Engineer: The target is the cell envelope biogenesis protein OmpA from Salinisphaera: MIKQLCVALALVSATAVVQAQTQNQDSSTSEANAPRARVSGTAPTNQVVVTGVVPNENTKAVVLKRLRAIYGDDRVIDEVTIGDVVAPPNWETYLDRMLVSDLSNVSRGKLVIKGNDAQISGDVVNEAQRQDIVSKMATQLNPSYSIENNLAIGASEQKILDDALANRTIEFESGSATLTPKGLQIVDEMAGPIRKLENKRVEIIGHTDNSGSRLANLALSANRAEAVKAALVDKGIPAKSLITLGAGSQRPIASNDTAAGRARNRRIEFRIRNADNNDDAE

The starting minibinder is: DEETIEERRRRIRRAIFSGDPDSLDEIDLGDEDNDEDLDEVLAPENLSEEEFKILIKLYEKIKDSNKMFAEILKFAMIEYLEYKKLN

Computed backbone of the complex, before any changes:
């Protein structure tokens, strides 16, 4: 399997702060003496390198244990050093809590902690995720901590699929799961990008507008997703890497009160599923 | 030629709960009145345990030959099971 391939990197590092110090002048603040831990987005394809200076072995062990729980034992490389730094009260506990599992969703991530102040940067797939990660981190902290959210919406495996689709509508014959020639052309174009996502599963979700029966719309959307899967399998995509779902009219992206909105709701959506995603949707 | 709502729903119920795949041809999917009545006839609160068993057998008979209706029955059966779990 090509890694996860997407670039979801998260590292803890205090070294970046030390290295930037060549320009640092004293400013004589407690910031210069505060222990630091950083998460850097420069890890190799399937490894996370942890660097930084912490006050003792217990703090180092807490950080490494937490990161290994998130990324797996084999993916975390320890380059953390022990140094003469002063930590805030209960810092080990707050470091453990702050390293939430959602960090694995950040591509090229960097988390910088300076005493009670944290900055997180990197790329996530959408604004909801950008806000949710920081909200979960903050829920684990006391009021003296602050988090600066520098996450951006950027490239990811999901974005690769979204860019390949380019907001186009995969067209079907009216009331049918039969792809039109234009619809089939778009599906054929998706095969290349999807093939490059080895060891990932792609969920194909059919959607309808709100016209007609709820049960009929669930069935039609499921059959349309299956038709798209069948076309991708014909182009050489392994069937086991494709999962289909019919959402009927339950997930609109536009108003059903206008013809243009209904046309936008009649769509096929492609979603990346990671190895540990739940298949149970419900 | 036009049926009352009650007559139409009875016809749809007979077609489905006869258990005969050929009877499903009486139901025109895509007709707005039939679609609305189909949702009502197959609503989980309107199904008896015996009717649910008939849906299972009908699904097995049509799952390869009438895929659209098979999916409708499958969703209806899933909703019935969830309804019974809560009630």
């Amino acid at each position: 399997m090509i890694k996860q391939l997407c670039v979801a990197l998260a590292l803890v590092s205090a070294t970046a702060v030390v290295q930037a110090q060549t320009q640092n002048q004293d400013s004589s603040t407690s910031e210069a003496n505060a222990p630091r831990a950083r998460v850097s987005g420069t890890a190799p394809t399937n490894q996370v390198v942890v660097t930084g200076v912490v006050p003792n072995e217990n703090t180092k062990a807490v950080v490494l244990k937490r990161l290994r729980a998130i990324y797996g034992d084999d993916r975390v490389i320890d380059e953390v050093t022990i140094g003469d730094v002063v930590a805030p009260p209960n810092w080990e506990t707050y470091l453990d809590r702050m390293l939430v599992s959602d960090l694995s969703n950040v591509s090229r991530g960097k988390l910088v902690i300076k005493g009670n102040d944290a900055q997180i940067s990197g790329d996530v797939v959408n604004e909801a995720q950008r806000q949710d990660i920081v909200s979960k981190m903050a829920t684990q902290l006391n009021p003296s901590y602050s988090i600066e959210n520098n996450l951006a919406i950027g490239a990811s495996e999901q974005k690769i699929l979204d860019d390949a689709l380019a907001n186009r509508t995969i067209e079907f014959e009216s009331g049918s799961a039969t792809l039109t020639p234009k619809g089939l052309q778009i599906v054929d174009e998706m095969a290349g990008p999807i093939r490059k996502l080895e060891n990932k599963r792609v969920e194909i979700i059919g959607h309808t507008d709100n016209s007609g029966s709820r049960l009929a719309n669930l069935a039609l959307s499921a059959n349309r997703a299956e038709a798209v899967k069948a076309a991708l399998v014909d182009k050489g995509i392994p069937a086991k890497s494709l999962i289909t779902l019919g959402a009927g009219s339950q997930r609109p992206i536009a108003s059903n009160d206008t013809a243009a909105g209904r046309a936008r709701n009649r769509r096929i959506e492609f979603r990346i599923r990671n190895a540990d995603n739940n298949d149970d949707a419900e | 030629d036009e049926e009352t709502i009650e007559e139409r729903r009875r016809r749809i119920r007979r077609a489905i709960f006869s258990g005969d795949p050929d009877s499903l041809d009486e139901i025109d999917l895509g007709d707005e009145d039939n679609d609305e009545d189909l949702d009502e006839v197959l609503a989980p609160e309107n199904l008896s345990e015996e009717e649910f068993k008939i849906l299972i057998k009908l699904y097995e008979k049509i799952k390869d030959s009438n895929k659209m209706f098979a999916e409708i029955l499958k969703f209806a059966m899933i909703e019935y099971l969830e309804y019974k779990k809560l009630n």

Analyst: All structures and outcomes here are computed predictions, with no experimental confirmation.

Engineer: If a candidate with the binder mutation D35Q were built, would it beat the starting design at binding?

Analyst: Most likely, yes, by prediction, so it becomes the parent sequence. In binder helix 3, D35 rests against target S213, while the longer, neutral glutamine reaches target A216. That contact may outweigh the loss of binder D39's hydrogen bond to S213.

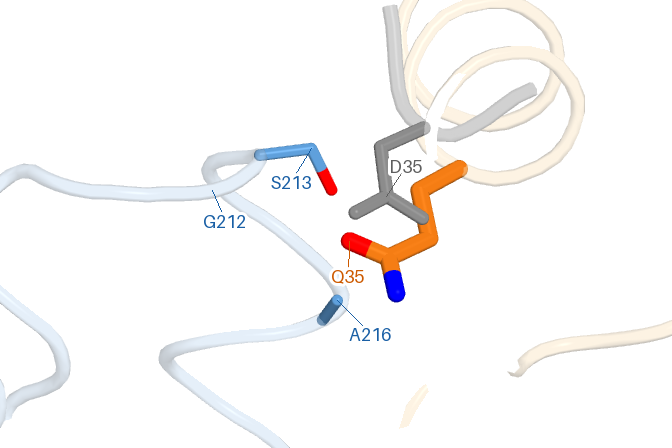
D35Q is shown with the old side chain gray, the new one orange, and target G212, S213 and A216 blue. The close-ups each come from a single predicted structure, whose polar contacts are dashed; the text follows the consensus of the predictions, so the two can differ.

Engineer: Might Q35H, D39G, E71N and E79I together bind more poorly?

Analyst: Yes, poorer binding is expected. The binder shifts, with H35 hydrogen bonding to the backbone of target G175 and N71 to target N223. However, glycine loses D39's hydrogen bonds to the backbone of target R214 and L215, and isoleucine loses E79's salt bridge to R214. Those losses plausibly matter, though no mutation is isolated.

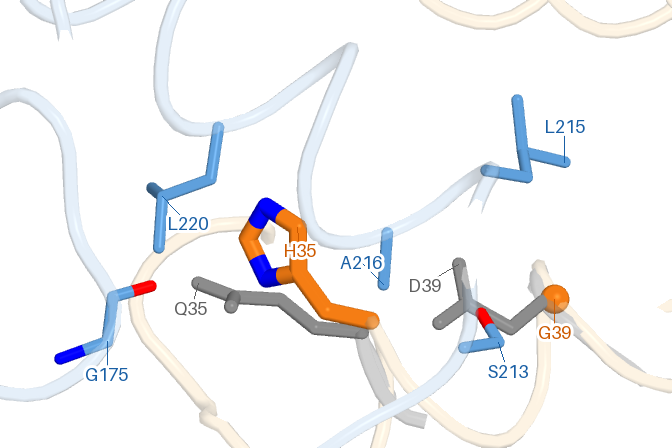
Q35H and D39G appear near target G175, S213, L215 and L220, with the old binder laid onto the new pose.

Engineer: Is binding lower or higher after F75V?

Analyst: Far lower, by prediction. The ring of F75, in binder helix 5, lies across L218, A219 and A222 of the target helix. With valine, the binder cannot be placed reliably, perhaps because the small side chain cannot cover that hydrophobic patch.

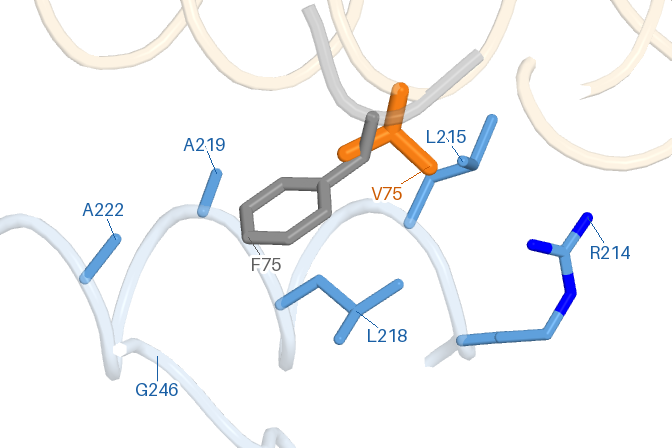
F75V is shown with target L218, A219 and A222.

Engineer: Would an E79L candidate outdo the parent sequence?

Analyst: Probably not; it is predicted to fall short. Leucine in helix 5 still touches target R214 but cannot form glutamate's salt bridge, which suggests that the charge matters.

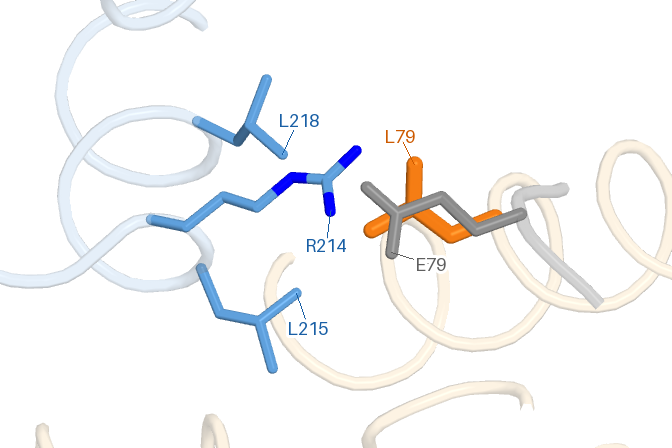
E79L is shown with target R214, L215 and L218.

Engineer: Might D39T weaken binding?

Analyst: Yes, much poorer binding is expected, and no dependable pose emerges. From helix 3, D39 accepts hydrogen bonds from the backbone of target R214 and L215, at the start of a helix, where exposed amides suit a carboxylate. Neutral, branched threonine probably cannot cap that helix in the same way.

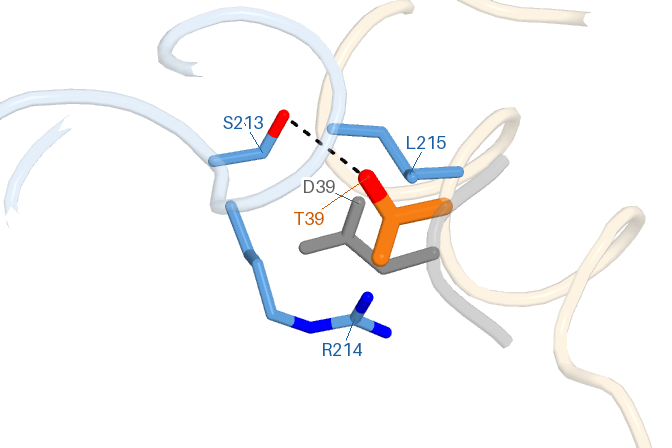
D39T is shown with target S213, R214 and L215.

Engineer: Does binding go down or up with L38F?

Analyst: Down, in the prediction. Either side chain at this helix 3 position only grazes target L215, and binder D39 even regains its hydrogen bond to target S213. The contacts don't explain the decline.

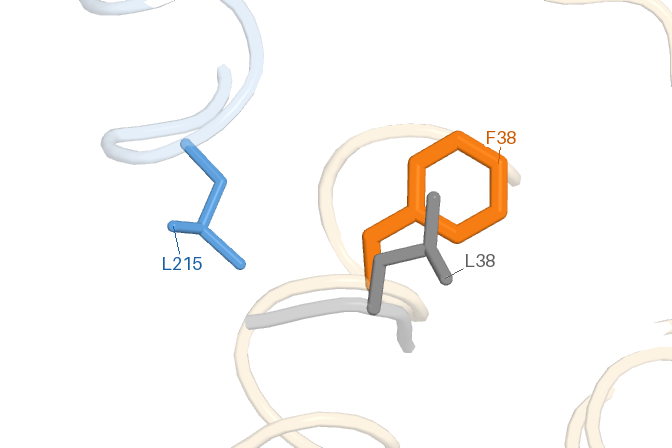
L38F is shown with target L215.

Engineer: Would a candidate combining E36I, D39N, F75E and E79R beat the parent sequence?

Analyst: Probably not; it is predicted to fall far short, with no reliable placement. E36 only brushes target S213, but the other mutations neutralize the helix cap, put a charge in place of the hydrophobic ring, and swap target R214's acidic partner for a like charge. Any of these could contribute.

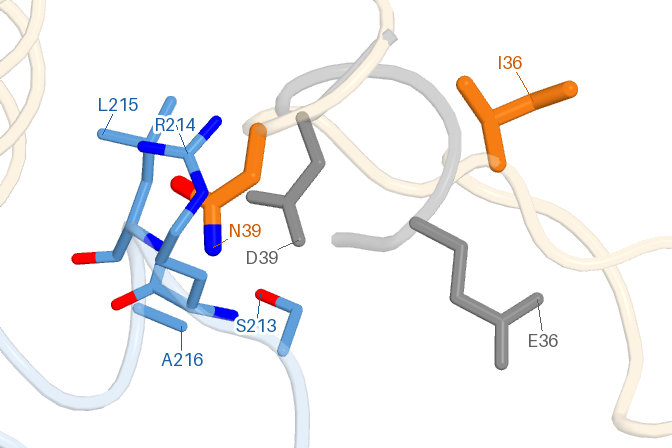
D39N and E36I appear near target S213, R214 and L215, with the variant laid onto the earlier pose.

Engineer: Might Q35S bind more poorly?

Analyst: No; predicted binding is similar, and the parent sequence keeps Q35. Serine trades contact with target A216 for G212 and S213 in the adjoining target loop, apparently an even exchange.

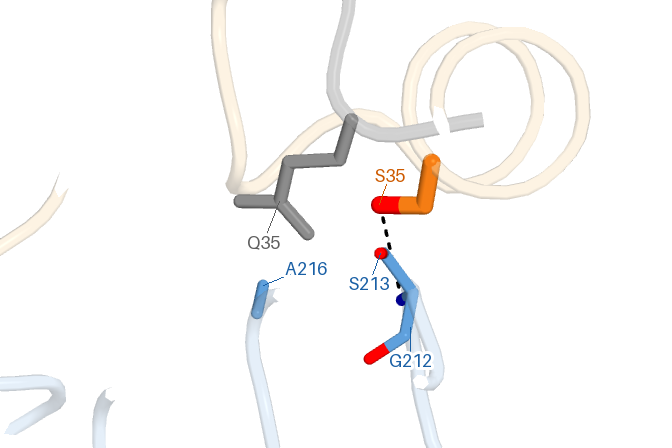
Q35S is shown with target G212, S213 and A216.

Engineer: Is binding lower or higher after I72L?

Analyst: Much lower, as modelled. Both isomers touch target L215 from helix 5, but with leucine the binder shifts and its M68 loses contact with target A216. Isoleucine's branching near the backbone may help seat the helix.

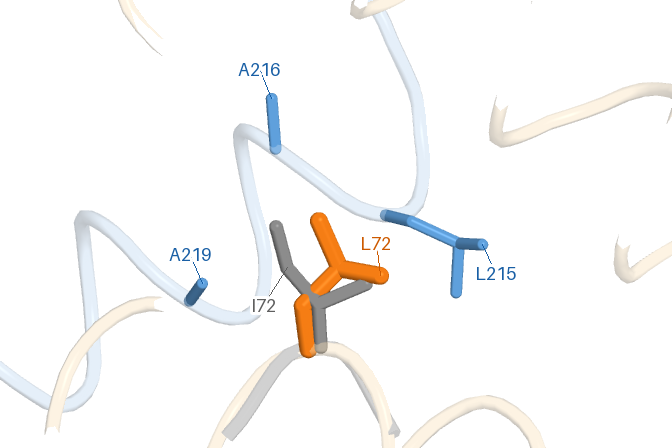
I72L appears near target L215, A216 and A219, with the old binder laid onto the new pose.

Engineer: If A76V were built, would it bind better than the parent sequence?

Analyst: Probably not; it is expected to be far weaker. Alanine in helix 5 scarcely reaches target L215, whereas valine sits against it. The contacts don't explain the loss, though crowding or valine's lower helix propensity might.

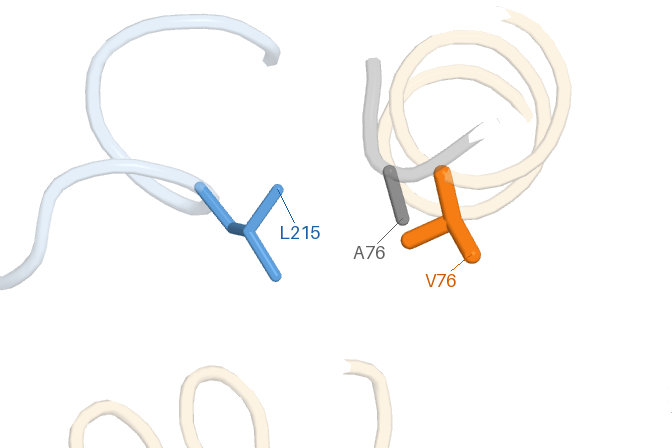
A76V is shown with target L215.

Engineer: Should we expect poorer binding from M68Y?

Analyst: Yes, that is the prediction. M68 in helix 5 nestles against target A216, A219 and L220. Tyrosine keeps the A219 and L220 contacts but meets A216 through a hydrogen bond to its backbone. Flexible methionine may fit this nonpolar surface better than a rigid ring.

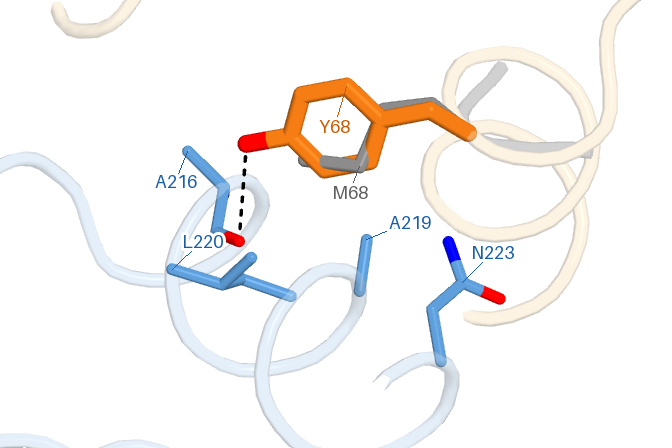
M68Y is shown with target A216, A219 and L220.

Engineer: Is binding lower or higher with M68F, E71D, F75D and A76I together?

Analyst: It is computed to be far lower, and the pose is uncertain. These mutations rework the helix 5 face that meets target A216, L218, A219, L220 and A222. Losing F75 and enlarging A76 echo earlier setbacks, but their shares cannot be separated.

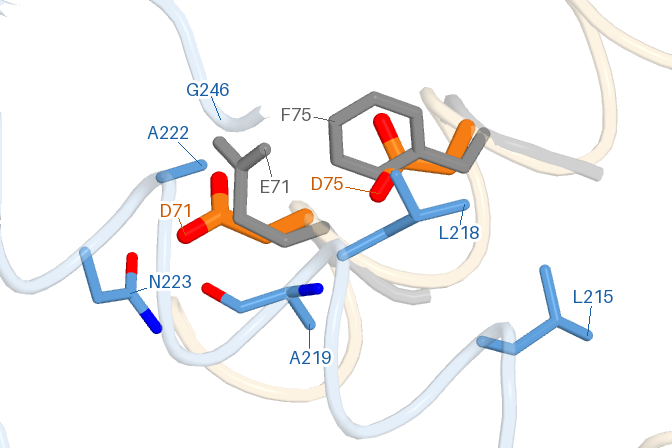
F75D and E71D appear near target L218, A219 and A222, with the variant laid onto the earlier pose.

Engineer: Would an E79D candidate beat the parent sequence?

Analyst: Most likely, yes; predicted binding improves, and E79D is carried forward. Aspartate keeps the salt bridge to target R214, and its shorter side chain may hold the charge in a better position. Binder D39 also regains its hydrogen bond to target S213, although that bond returns in weaker candidates too.

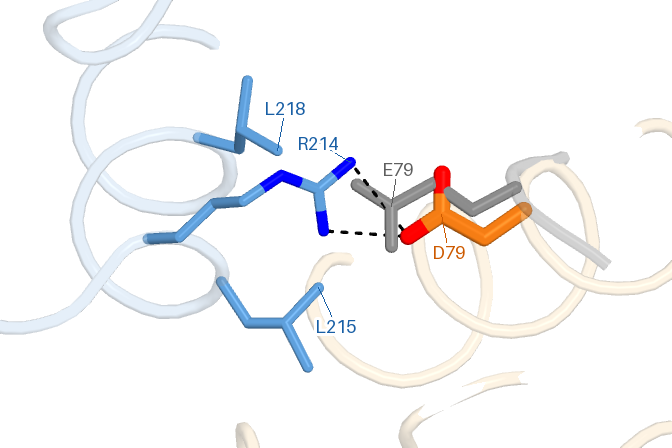
E79D is shown with target R214, L215 and L218.

Engineer: Might S23D, E32R, L42I and N66D together bind more poorly?

Analyst: No; better binding is expected, and all four join the parent sequence. In helix 3, R32 reaches target G212 where glutamate has no lasting contact, and I42 keeps leucine's contact with target L215. Positions 23, in helix 2, and 66, in a loop, make no consistent target contact before or after. The backbone of binder K67 gains a hydrogen bond to target N223, while binder D39 loses its packing against target R214. No single mutation can take the credit.

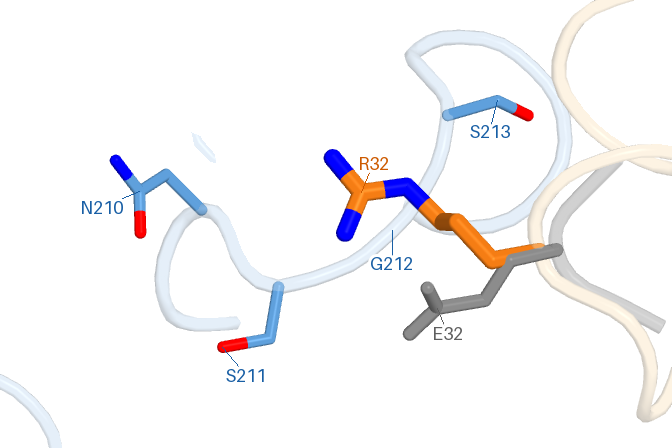
E32R is shown with target N210, S211, G212 and S213.

Engineer: Is binding lower or higher after D39N, M68H, K74D and F75M?

Analyst: Far lower, by prediction, with no trustworthy pose. K74 has no stable target contact, but D39 caps the target helix, and M68 and F75 cover its nonpolar face. Disturbing those roles together is a plausible cause.

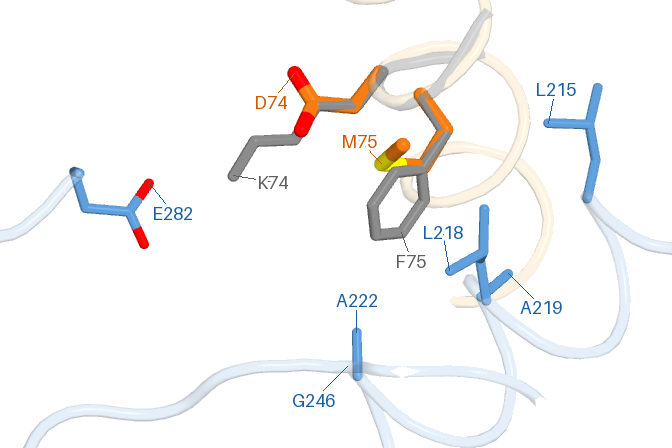
F75M and K74D appear near target L218, A219 and A222, with the variant laid onto the earlier pose.

Engineer: Which design is best overall?

Analyst: The one carrying S23D, E32R, D35Q, L42I, N66D and E79D. Its interface is confidently modelled, and it is predicted to bind far better than the start. Its sequence is: DEETIEERRRRIRRAIFSGDPDDLDEIDLGDRDNQEDLDEVIAPENLSEEEFKILIKLYEKIKDSDKMFAEILKFAMIDYLEYKKLN

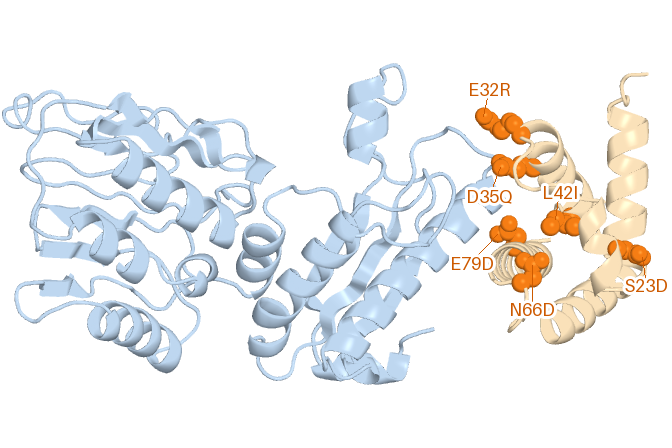
The final complex has the target in pale blue and the binder in pale orange, with side chains that differ from the start as orange spheres.

Engineer: What does this target want from a binder?

Analyst: The predictions favor binder helices 3 and 5 gripping the target helix from R214 to N223 and the loop just before it. Aspartate suits both polar anchors, with binder D39 capping the target helix and D79 pairing with target R214. The nonpolar contacts favor particular shapes on the binder: flexible M68, branched I72, aromatic F75 and small A76. At the edge, position 35 accepts neutral, polar glutamine or serine, while R32 and I42 are supported only as part of a group.

The predictions argue against replacing D39, removing the negative charge at 79, shrinking F75, or adding bulk at 38, 68 or 76. Even swapping isoleucine for leucine at 72 is expected to cost a great deal, and an added contact alone is no sign of better predicted binding.